Antibody variants against an MqsR family toxin

The target is an MqsR family toxin from a type II toxin-antitoxin system of Xanthomonadales, and the binder is an antibody Fv. Every structure and outcome here is a computational prediction, with nothing measured.

Target sequence: MVTQPPERKADADYSLTRVHELANRESVHYAGTRVQVDVANLGYGLEEICACLSSLRPTDFSHAERYTPRGPWHDVYKLAWGLPGRAPDDLYVKFRMDDDVLVIELCSFHQHR

Starting antibody: VH: DVQLKQSGPGLVQPSQSLSITCTVSGFSLTSHGVHWVRQSPGKGLEWLGVIWRLGDTSYNAAFISRLTISKDNSKSQVFFKMNSLQANDTGIYYCGRSAPPSIIAYWGQGTSVTVSS VL: DIQMTQTTSSLSASLGDRVTISCRASQDISYYLNWYQQKPDGTVKLLIYYTDNLESGVPSRFSGSGSGTDYSLTISNLEQEDIATYFCQQGLSEPYTFGGGTKLEIK

Predicted structure:
């Protein structure tokens, strides 16, 4: 099997207003075990993820990417963020939302190189 | 330590309003939502609604016409008010701290409510 | 509304037994299934969230499994303190509905 690099675009696929609404309502889930481990290794849980996602600004947006020609877009944000009393982490945050599901699927949340 | 402490009247006459105050500690109402659930002999556990950290609410459609949830963040208090109580509203009413996704992670001690004629 | 069904309303078992409590949803709930324990005095606590994640402080003899519409809670090596009523709850969509509960008694 040959893997292809993801297709990228410069515009966010998901409304940040919608992202903030879902994060405020705690409608966020780990898309897989890798992201859950990465979040735990930072000392965070989904509560911190919801706070971080609620704080995203348009200026934090990096790009959107998808892995198949008809697959869902994933929006990527890069920002400094952390809990009060700690130095901020320099974060790479990636997520998607399904058309019919009112939940943010968190795909990446880790230190940005 | 997360705690939710409930107060309010235990006996209510028909057609009157029920008011319960949920006082929280160990977390901030600006960081977490608070759910309300009741337990009754006829219907078991029923989710009634939630108030989120920014103050927006969602209600079970069966109760939306007579239920109001509000809060005072500075006092760490959530207020539950339900109007027009009838006998089948008898039960135990709980508040609970939300956690993603849609988990009621910590529960209050419950408020026993009897609606008598 | 998503209906949650626990067909066994009451269950008797002996200390040390392995018991399984079933929960069925009226539609696919994609692992958004939580389990709660209600003690006889009315206190309620979260046991398991998102199908199989054990809440902090919950003994490892509790476990969860399932997918789609069919979910279960398993208690291995049953202890006296496990006398309680167990509720499943779907967390996929409002209203967040509960099963009818399964009361566990020790013989």
């Amino acid at each position: 099997m040959v893997t292809q690099p993801p297709e990228r675009k410069a515009d966010a696929d998901y409304s940040l207003t919608r992202v903030h609404e879902l994060a405020n309502r705690e409608s966020v889930h780990y898309a897989g075990t890798r992201v859950q481990v990465d979040v735990a290794n930072l000392g965070y849980g989904l509560e911190e993820i919801c706070a971080c996602l609620s704080s995203l600004r348009p200026t934090d947006f990096s790009h959107a990417e998808r892995y198949t020609p008809r697959g869902p877009w994933h929006d990527v944000y890069k920002l400094a963020w952390g809990l009060p009393g700690r130095a901020p982490d320099d974060l790479y945050v990636k997520f998607r939302m399904d058309d019919d599901v009112l939940v943010i699927e968190l795909c990446s949340f880790h230190q940005h190189r | 330590d997360v705690q939710l402490k409930q107060s309010g009247p235990g006996l209510v006459q028909p057609s009157q309003s029920l008011s319960i105050t949920c006082t929280v500690s160990g977390f901030s109402l600006t960081s977490h939502g608070v759910h309300w659930v009741r337990q009754s002999p006829g219907k078991g556990l029923e989710w009634l609604g939630v108030i989120w950290r920014l103050g927006d609410t969602s209600y079970n459609a069966a109760f939306i016409s007579r239920l109001t949830i509000s809060k005072d963040n500075s006092k760490s208090q959530v207020f539950f008010k339900m109007n027009s109580l009838q006998a089948n509203d008898t039960g135990i009413y709980y508040c609970g701290r939300s956690a993603p996704p849609s988990i009621i992670a910590y529960w209050g001690q419950g408020t026993s409510v009897t609606v008598s004629s | 509304d998503i209906q949650m069904t626990q067909t066994t309303s009451s269950l008797s078992a002996s200390l040390g037994d392995r018991v399984t409590i079933s929960c069925r949803a009226s539609q696919d709930i994609s692992y958004y299934l939580n389990w709660y324990q209600q003690k006889p005095d009315g206190t309620v606590k979260l046991l398991i969230y998102y199908t199989d994640n054990l809440e902090s402080g919950v003994p490892s003899r509790f476990s969860g499994s399932g997918s789609g519409t069919d979910y279960s809670l398993t208690i291995s090596n049953l202890e006296q303190e496990d006398i309680a009523t167990y509720f499943c709850q779907q967390g996929l969509s409002e209203p967040y509905t509960f099963g009818g509960g399964t009361k566990l008694e020790i013989k």

The site joins a helix end and loop, Ala23 to Glu26, with a second helix bearing Leu46, Glu47, Cys50 and Ser54. VH covers this largely polar surface, while VL meets neighboring His29 and Val103. Antibody residues are labeled VH or VL and numbered sequentially along each chain, and unlabeled residues belong to the target. Each variant is built on the incumbent, the best design so far, and compared with it.

The first variant is VH D56I with VL Y32F+Y50W. VH Asp56 hydrogen-bonds to Asn24 and forms a salt bridge with Arg25, while both VL tyrosines rest against His29, and VL Tyr32 also meets Val103. The combination is predicted to be strongly deleterious, yielding no reliable complex. Isoleucine cannot replace the polar bonds and tryptophan may crowd His29, but the effects cannot be separated.

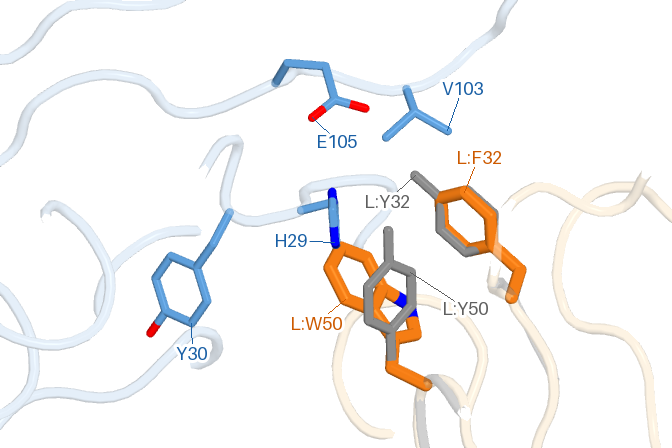
VL Y32F+Y50W near His29 and Val103, with old side chains gray, new ones orange and target residues blue. Dashes in these pictures mark polar contacts in a single prediction; the text counts only contacts that most of the models share.

Next comes VH H32R+R53Y. VH His32 hydrogen-bonds to Glu47, and VH Arg53 lies along Asn24, bonding to Ser54 and the Ala23 backbone. This variant underperforms badly in silico, and its placement is uncertain. A rigid tyrosine probably cannot reproduce arginine's spread of hydrogen bonds, though the other change may contribute.

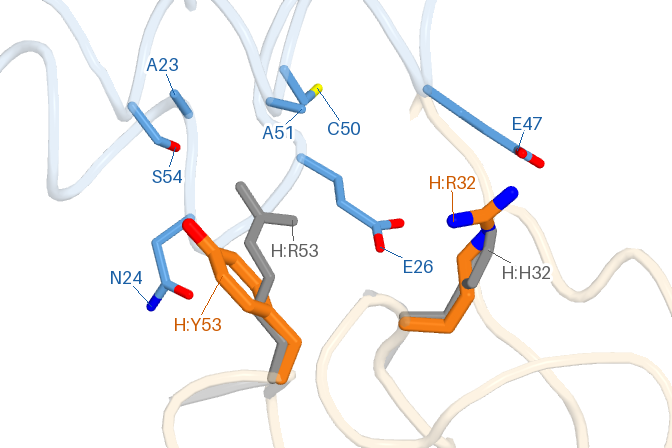
VH H32R+R53Y with Ala23, Asn24, Glu47 and Ser54.

VH L54N is then paired with VL Y32F+E55Q. VH Leu54 leans on Asn24, VL Tyr32 contacts His29 and Val103, and VL Glu55 has no steady partner. The set is predicted to be beneficial and becomes the incumbent. VH Asn54 adds a hydrogen bond to Asn24, and VL Phe32 keeps the ring contacts without a hydroxyl. Elsewhere, VL Glu94 gains a salt bridge to Arg25 as VH Asp56 loses its own, and the bond from VH His32 to Glu47 disappears. Matching amide with amide may help, but no change is tested alone.

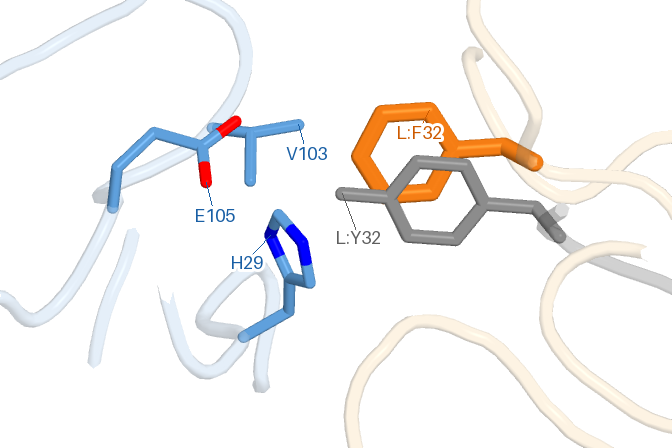
VL Y32F beside His29, Val103 and Glu105.

In VH N54D+S58Y with VL L92F, the changes fall on the new bond to Asn24, a hydrogen bond from VH Ser58 to Arg25, and the contact of VL Leu92 with Leu102. The prediction is strongly deleterious, with no dependable binding mode. Aspartate lacks asparagine's hydrogen-bond donor, and the added rings may be hard to accommodate.

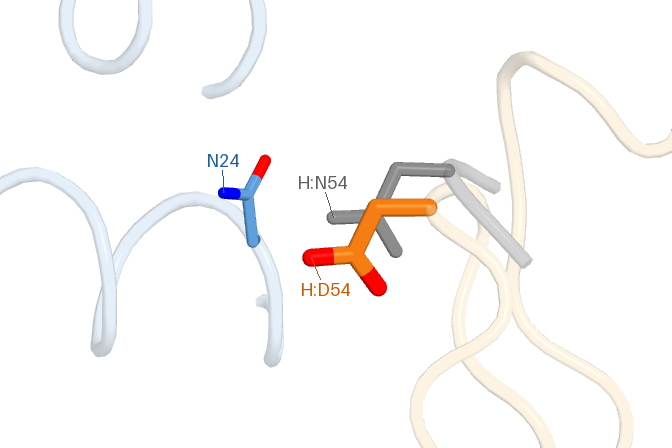
VH N54D next to Asn24.

VH N54Q+T57K with VL L92Y revisits the partners of Asn24 and Leu102, and alters VH Thr57, which makes no lasting contact. It underperforms in silico. VH Gln54 touches Asn24 without the hydrogen bond, and VH Lys57 only grazes Arg25. VL Tyr92 keeps Leu102 and bonds to Asp98 and Asp100, while VH His32 and VH Asp56 recover their lost interactions. The longer amide or a lysine near Arg25 may be costly, but the contacts do not readily explain the decline.

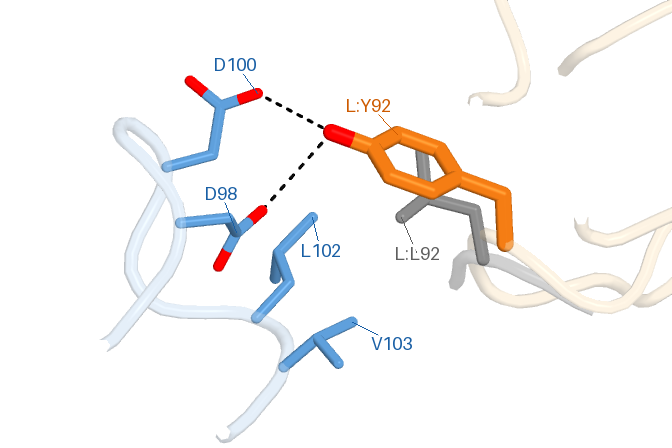
VL L92Y among Asp98, Asp100, Leu102 and Val103.

The next variant is VH W52Q+S98W+S102L. VH Trp52 lies across Arg25 and Glu26, VH Ser98 hydrogen-bonds to Glu26, and VH Ser102 brushes Glu26 and Ser27. These changes are predicted to be highly deleterious, and no convincing complex forms. Removing a broad ring while replacing a small donor with a bulky one plausibly spoils the fit around Glu26.

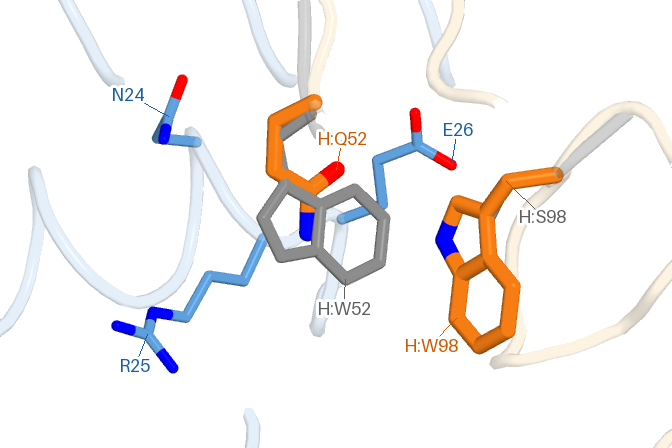
VH W52Q+S98W around Asn24, Arg25 and Glu26.

VH A99L+P101I is combined with VL F32G. VH Ala99 lightly touches Glu26, VH Pro101 sits against His29, and VL Phe32 covers His29 and Val103. The variant falls far below the incumbent in silico, without a trustworthy pose. Losing both rings probably strips support from His29, and losing proline may also loosen CDR-H3.

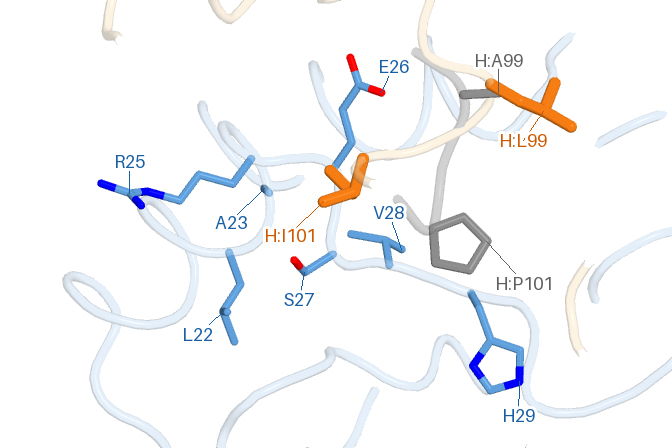
VH A99L+P101I along the target segment from Leu22 to His29.

VH P101G with VL L92Y again alters the residues facing His29 and Leu102. It is predicted to be strongly deleterious and cannot be docked with confidence. Since VL Tyr92 allowed a defined complex earlier, suspicion falls on the glycine, which trades proline's rigidity and contact surface for flexibility.

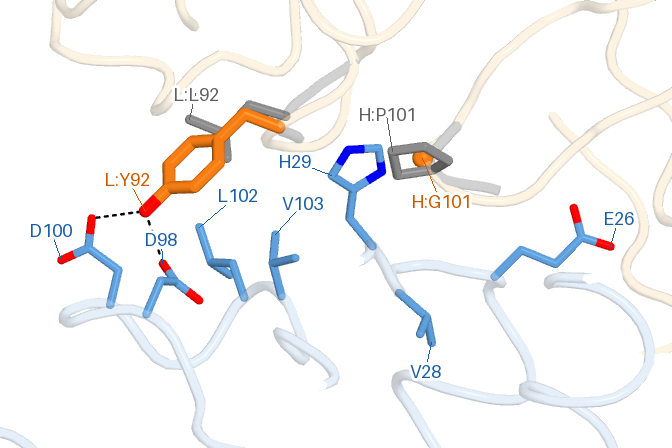
VH P101G and VL L92Y with His29, Asp98, Asp100 and Leu102.

In VH A99M+I103P with VL Y31G, only VH Ala99 starts with any consistent contact, a slight one with Glu26. This variant outperforms in silico and takes over as incumbent. VH Met99 bonds to Glu26 through its backbone, while VH Pro103 and VL Gly31 remain without steady partners. Meanwhile, the hydrogen bonds from VH Gly33 to Glu26 and VH Asn54 to Asn24 vanish, as does the VL Glu94 bridge to Arg25. Contacts alone do not account for the gain, which may reflect a better-shaped CDR-H3.

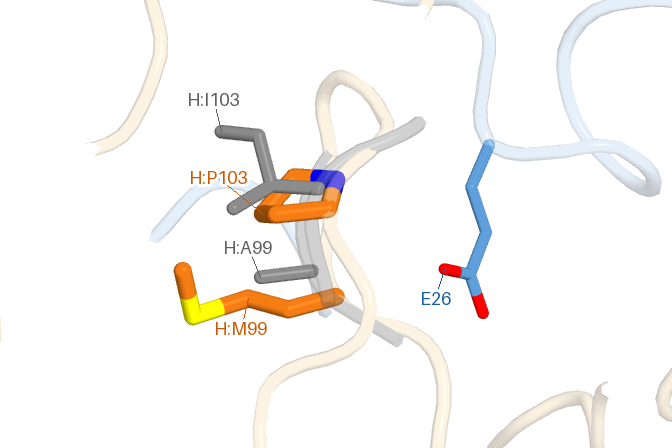
VH A99M+I103P shown with Glu26.

VH R53Y+R97Y+S98N follows. VH Arg53 now bonds to Asn24, Ser54 and the Cys50 backbone, VH Arg97 forms a salt bridge with Glu47, and VH Ser98 bonds to Glu26. The predicted effect is severely deleterious, leaving the binding mode unresolved. Removing these positive charges from an acidic surface is a likely cause, and both variants carrying VH Tyr53 have lost their pose.

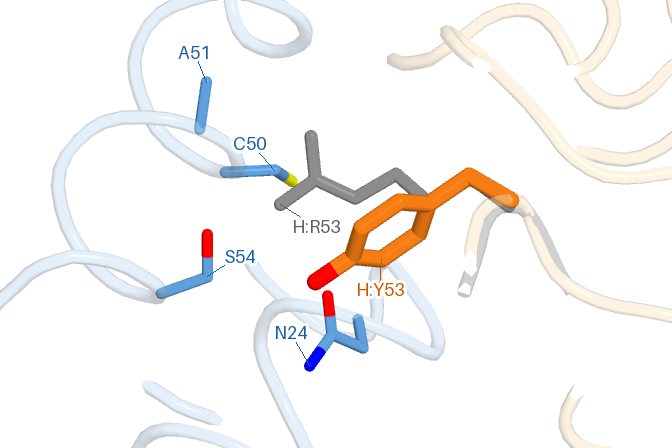
VH R53Y near Asn24, Cys50, Ala51 and Ser54.

VH N54F with VL L92V changes the residues resting on Asn24 and Leu102, respectively. The pair underperforms by a wide margin in silico and gives no credible complex. VH Leu54 was compatible with a pose, so hydrophobicity alone is an unlikely explanation. The phenyl ring may be too large, or valine too short to reach Leu102.

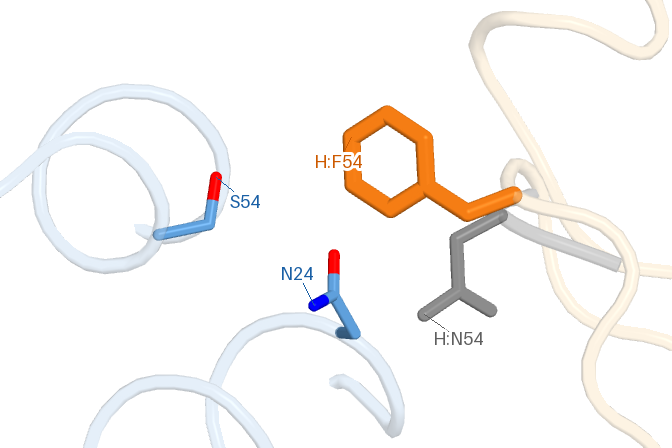
VH N54F beside Asn24 and Ser54.

VH S31R+S58D replaces two serines. VH Ser31 only skims Glu26, and VH Ser58 no longer holds a steady contact. The changes are predicted to be beneficial, making this the new incumbent. VH Arg31 forms salt bridges with Glu47 and Glu48, VH Asp58 forms one with Arg25, and VH Asn54 regains its bond to Asn24. Placing opposite charges at underused positions probably explains the gain, although their separate shares are unknown.

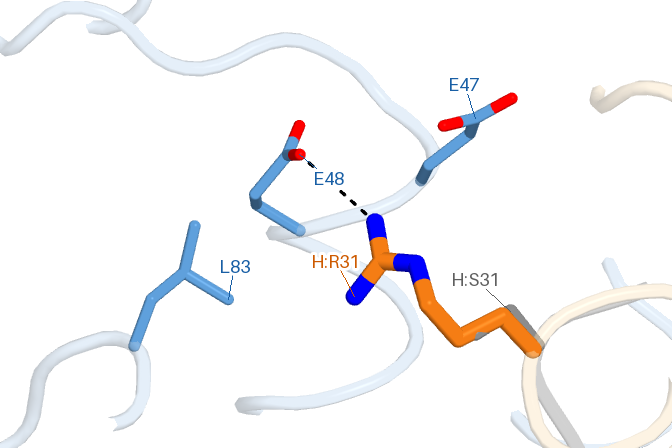
VH S31R with Glu47, Glu48 and Leu83.

Next is VH R31N+P101F with VL F32Y. VH Arg31 holds the glutamate pair, VH Pro101 now lightly contacts Glu26 to Val28 and Leu46, and VL Phe32 meets His29 and Val103. In silico the variant underperforms heavily, with no settled orientation. The starting design tolerated VL Tyr32, so the lost charge or a bulky ring in place of proline seems more likely responsible.

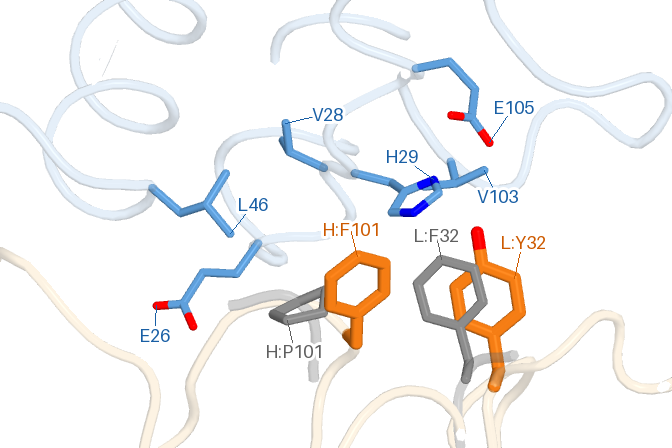
VH P101F and VL F32Y near Val28, His29, Leu46 and Val103.

VH P100L is tried with VL S93L. VH Pro100 nestles among Glu26, Leu46, Glu47 and Cys50, whereas VL Ser93 is at the fringe of Leu102. This pair is predicted to be strongly deleterious, and the model finds no reliable fit. Proline's compact ring probably fills its niche and holds the loop in a way leucine cannot, though the VL change is not excluded.

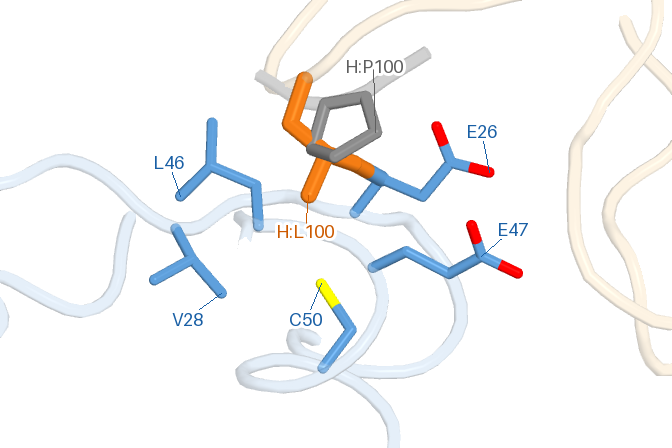
VH P100L amid Glu26, Leu46, Glu47 and Cys50.

Another variant joins VH R53L+S98A with VL E94D. VH Arg53 now forms a salt bridge with Glu26 and bonds to Ser54 and the backbones of Ala23 and Cys50. VH Ser98 bonds to Glu26, and VL Glu94 has no steady partner. The result is predicted to be deleterious, though a defined complex survives. VH Leu53 merely rests against Asn24 and Glu26, VH Ala98 scarcely reaches Glu26, and VL Asp94 stays unengaged. VH His32 and the VH Gly33 backbone pick up bonds to Glu26, but VH Met99 loses its own. VH Arg31 gains nonpolar contact with Glu47 as VH Arg97 and VH Pro100 release it. The rearrangement apparently cannot compensate for the missing polar side chains.

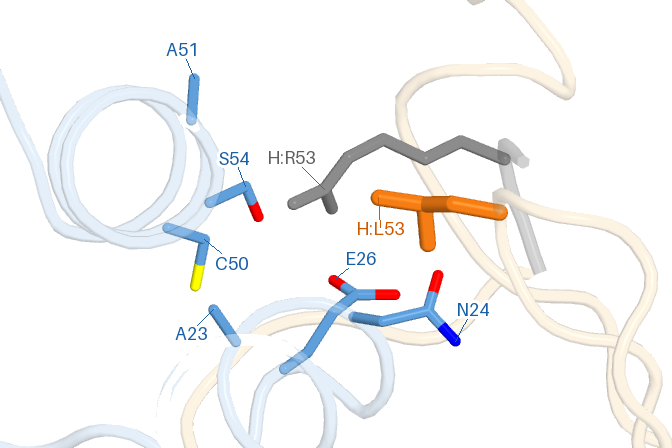
VH R53L with Ala23, Asn24, Glu26, Cys50 and Ser54.

VH G33K accompanies VL F32Y+L92N. VH Gly33 sits at the edge of Glu26, VL Phe32 contacts His29 and Val103, and VL Leu92 contacts Leu102. The variant underperforms sharply in silico, and its position is poorly defined. Despite its complementary charge, lysine may not fit where glycine sat, and asparagine is a poor match for a leucine surface.

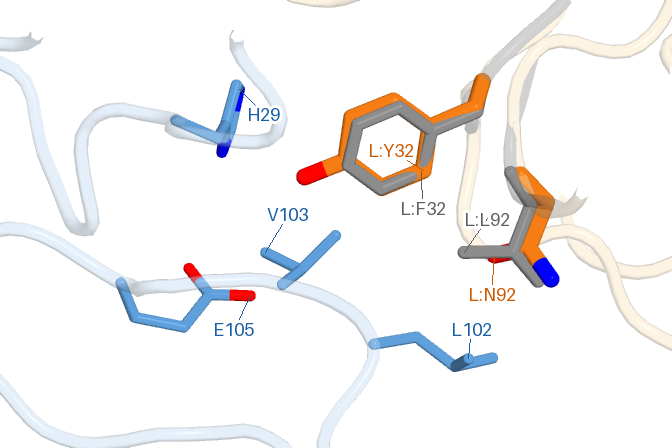
VL F32Y+L92N near His29, Leu102 and Val103.

VH G33T with VL Y50R changes the same glycine beside Glu26, along with a tyrosine that both rests on and hydrogen-bonds to His29. The outcome is predicted to be strongly deleterious, again without a secure pose. Even threonine may crowd the glycine's position, and arginine gives up the aromatic ring against His29.

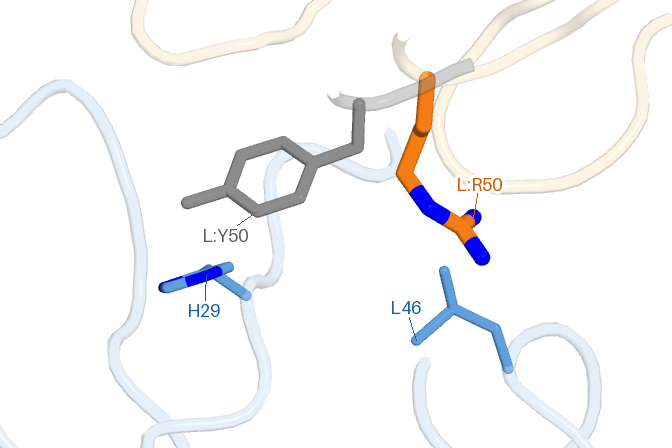
VL Y50R beside His29 and Leu46.

The best design overall carries VH S31R+L54N+S58D+A99M+I103P and VL Y31G+Y32F+E55Q. It far outperforms the starting antibody in silico and has a confidently predicted interface.

Final antibody: VH: DVQLKQSGPGLVQPSQSLSITCTVSGFSLTRHGVHWVRQSPGKGLEWLGVIWRNGDTDYNAAFISRLTISKDNSKSQVFFKMNSLQANDTGIYYCGRSMPPSPIAYWGQGTSVTVSS VL: DIQMTQTTSSLSASLGDRVTISCRASQDISGFLNWYQQKPDGTVKLLIYYTDNLQSGVPSRFSGSGSGTDYSLTISNLEQEDIATYFCQQGLSEPYTFGGGTKLEIK

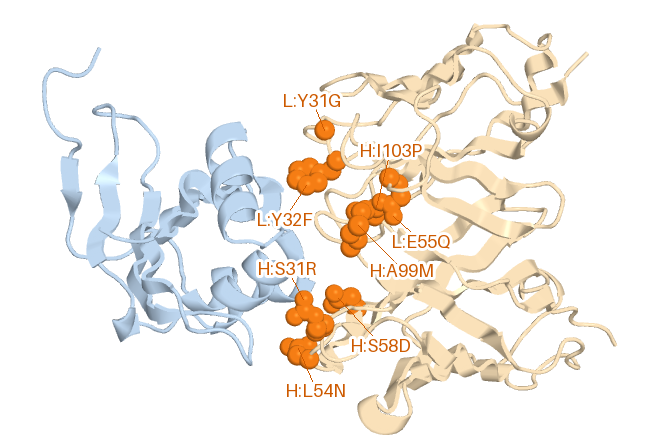
The whole final complex, with the target pale blue, the antibody pale orange and side chains that differ from the start as orange spheres.

For this target, the predictions favor charges matched to their local partners: VH Arg31 and VH Arg97 at the acidic patch of Glu47 and Glu48, and VH Asp58 opposite Arg25. Glu26 is central, held by VH Arg53, the small hydroxyl of VH Ser98 and the backbone of VH Met99. VH Arg53 also ties into both helices, while the short amide of VH Asn54 suits Asn24. Shape appears to come from the broad ring of VH Trp52 over Asn24 to Glu26 and compact VH Pro100 against Leu46 and Cys50. On the other flank, the favored residues are aromatic VL Phe32 and VL Tyr50 around His29, and hydrophobic VL Leu92 against Leu102.

The predictions argue against enlarging VH Gly33, replacing VH Pro100 or VH Pro101, removing the contacting arginines, or putting bulky rings into the polar positions around Asn24 and Glu26. These cautions rest on combined changes, so each is provisional. The variants that advance keep the core side chains and adjust lightly engaged positions around them.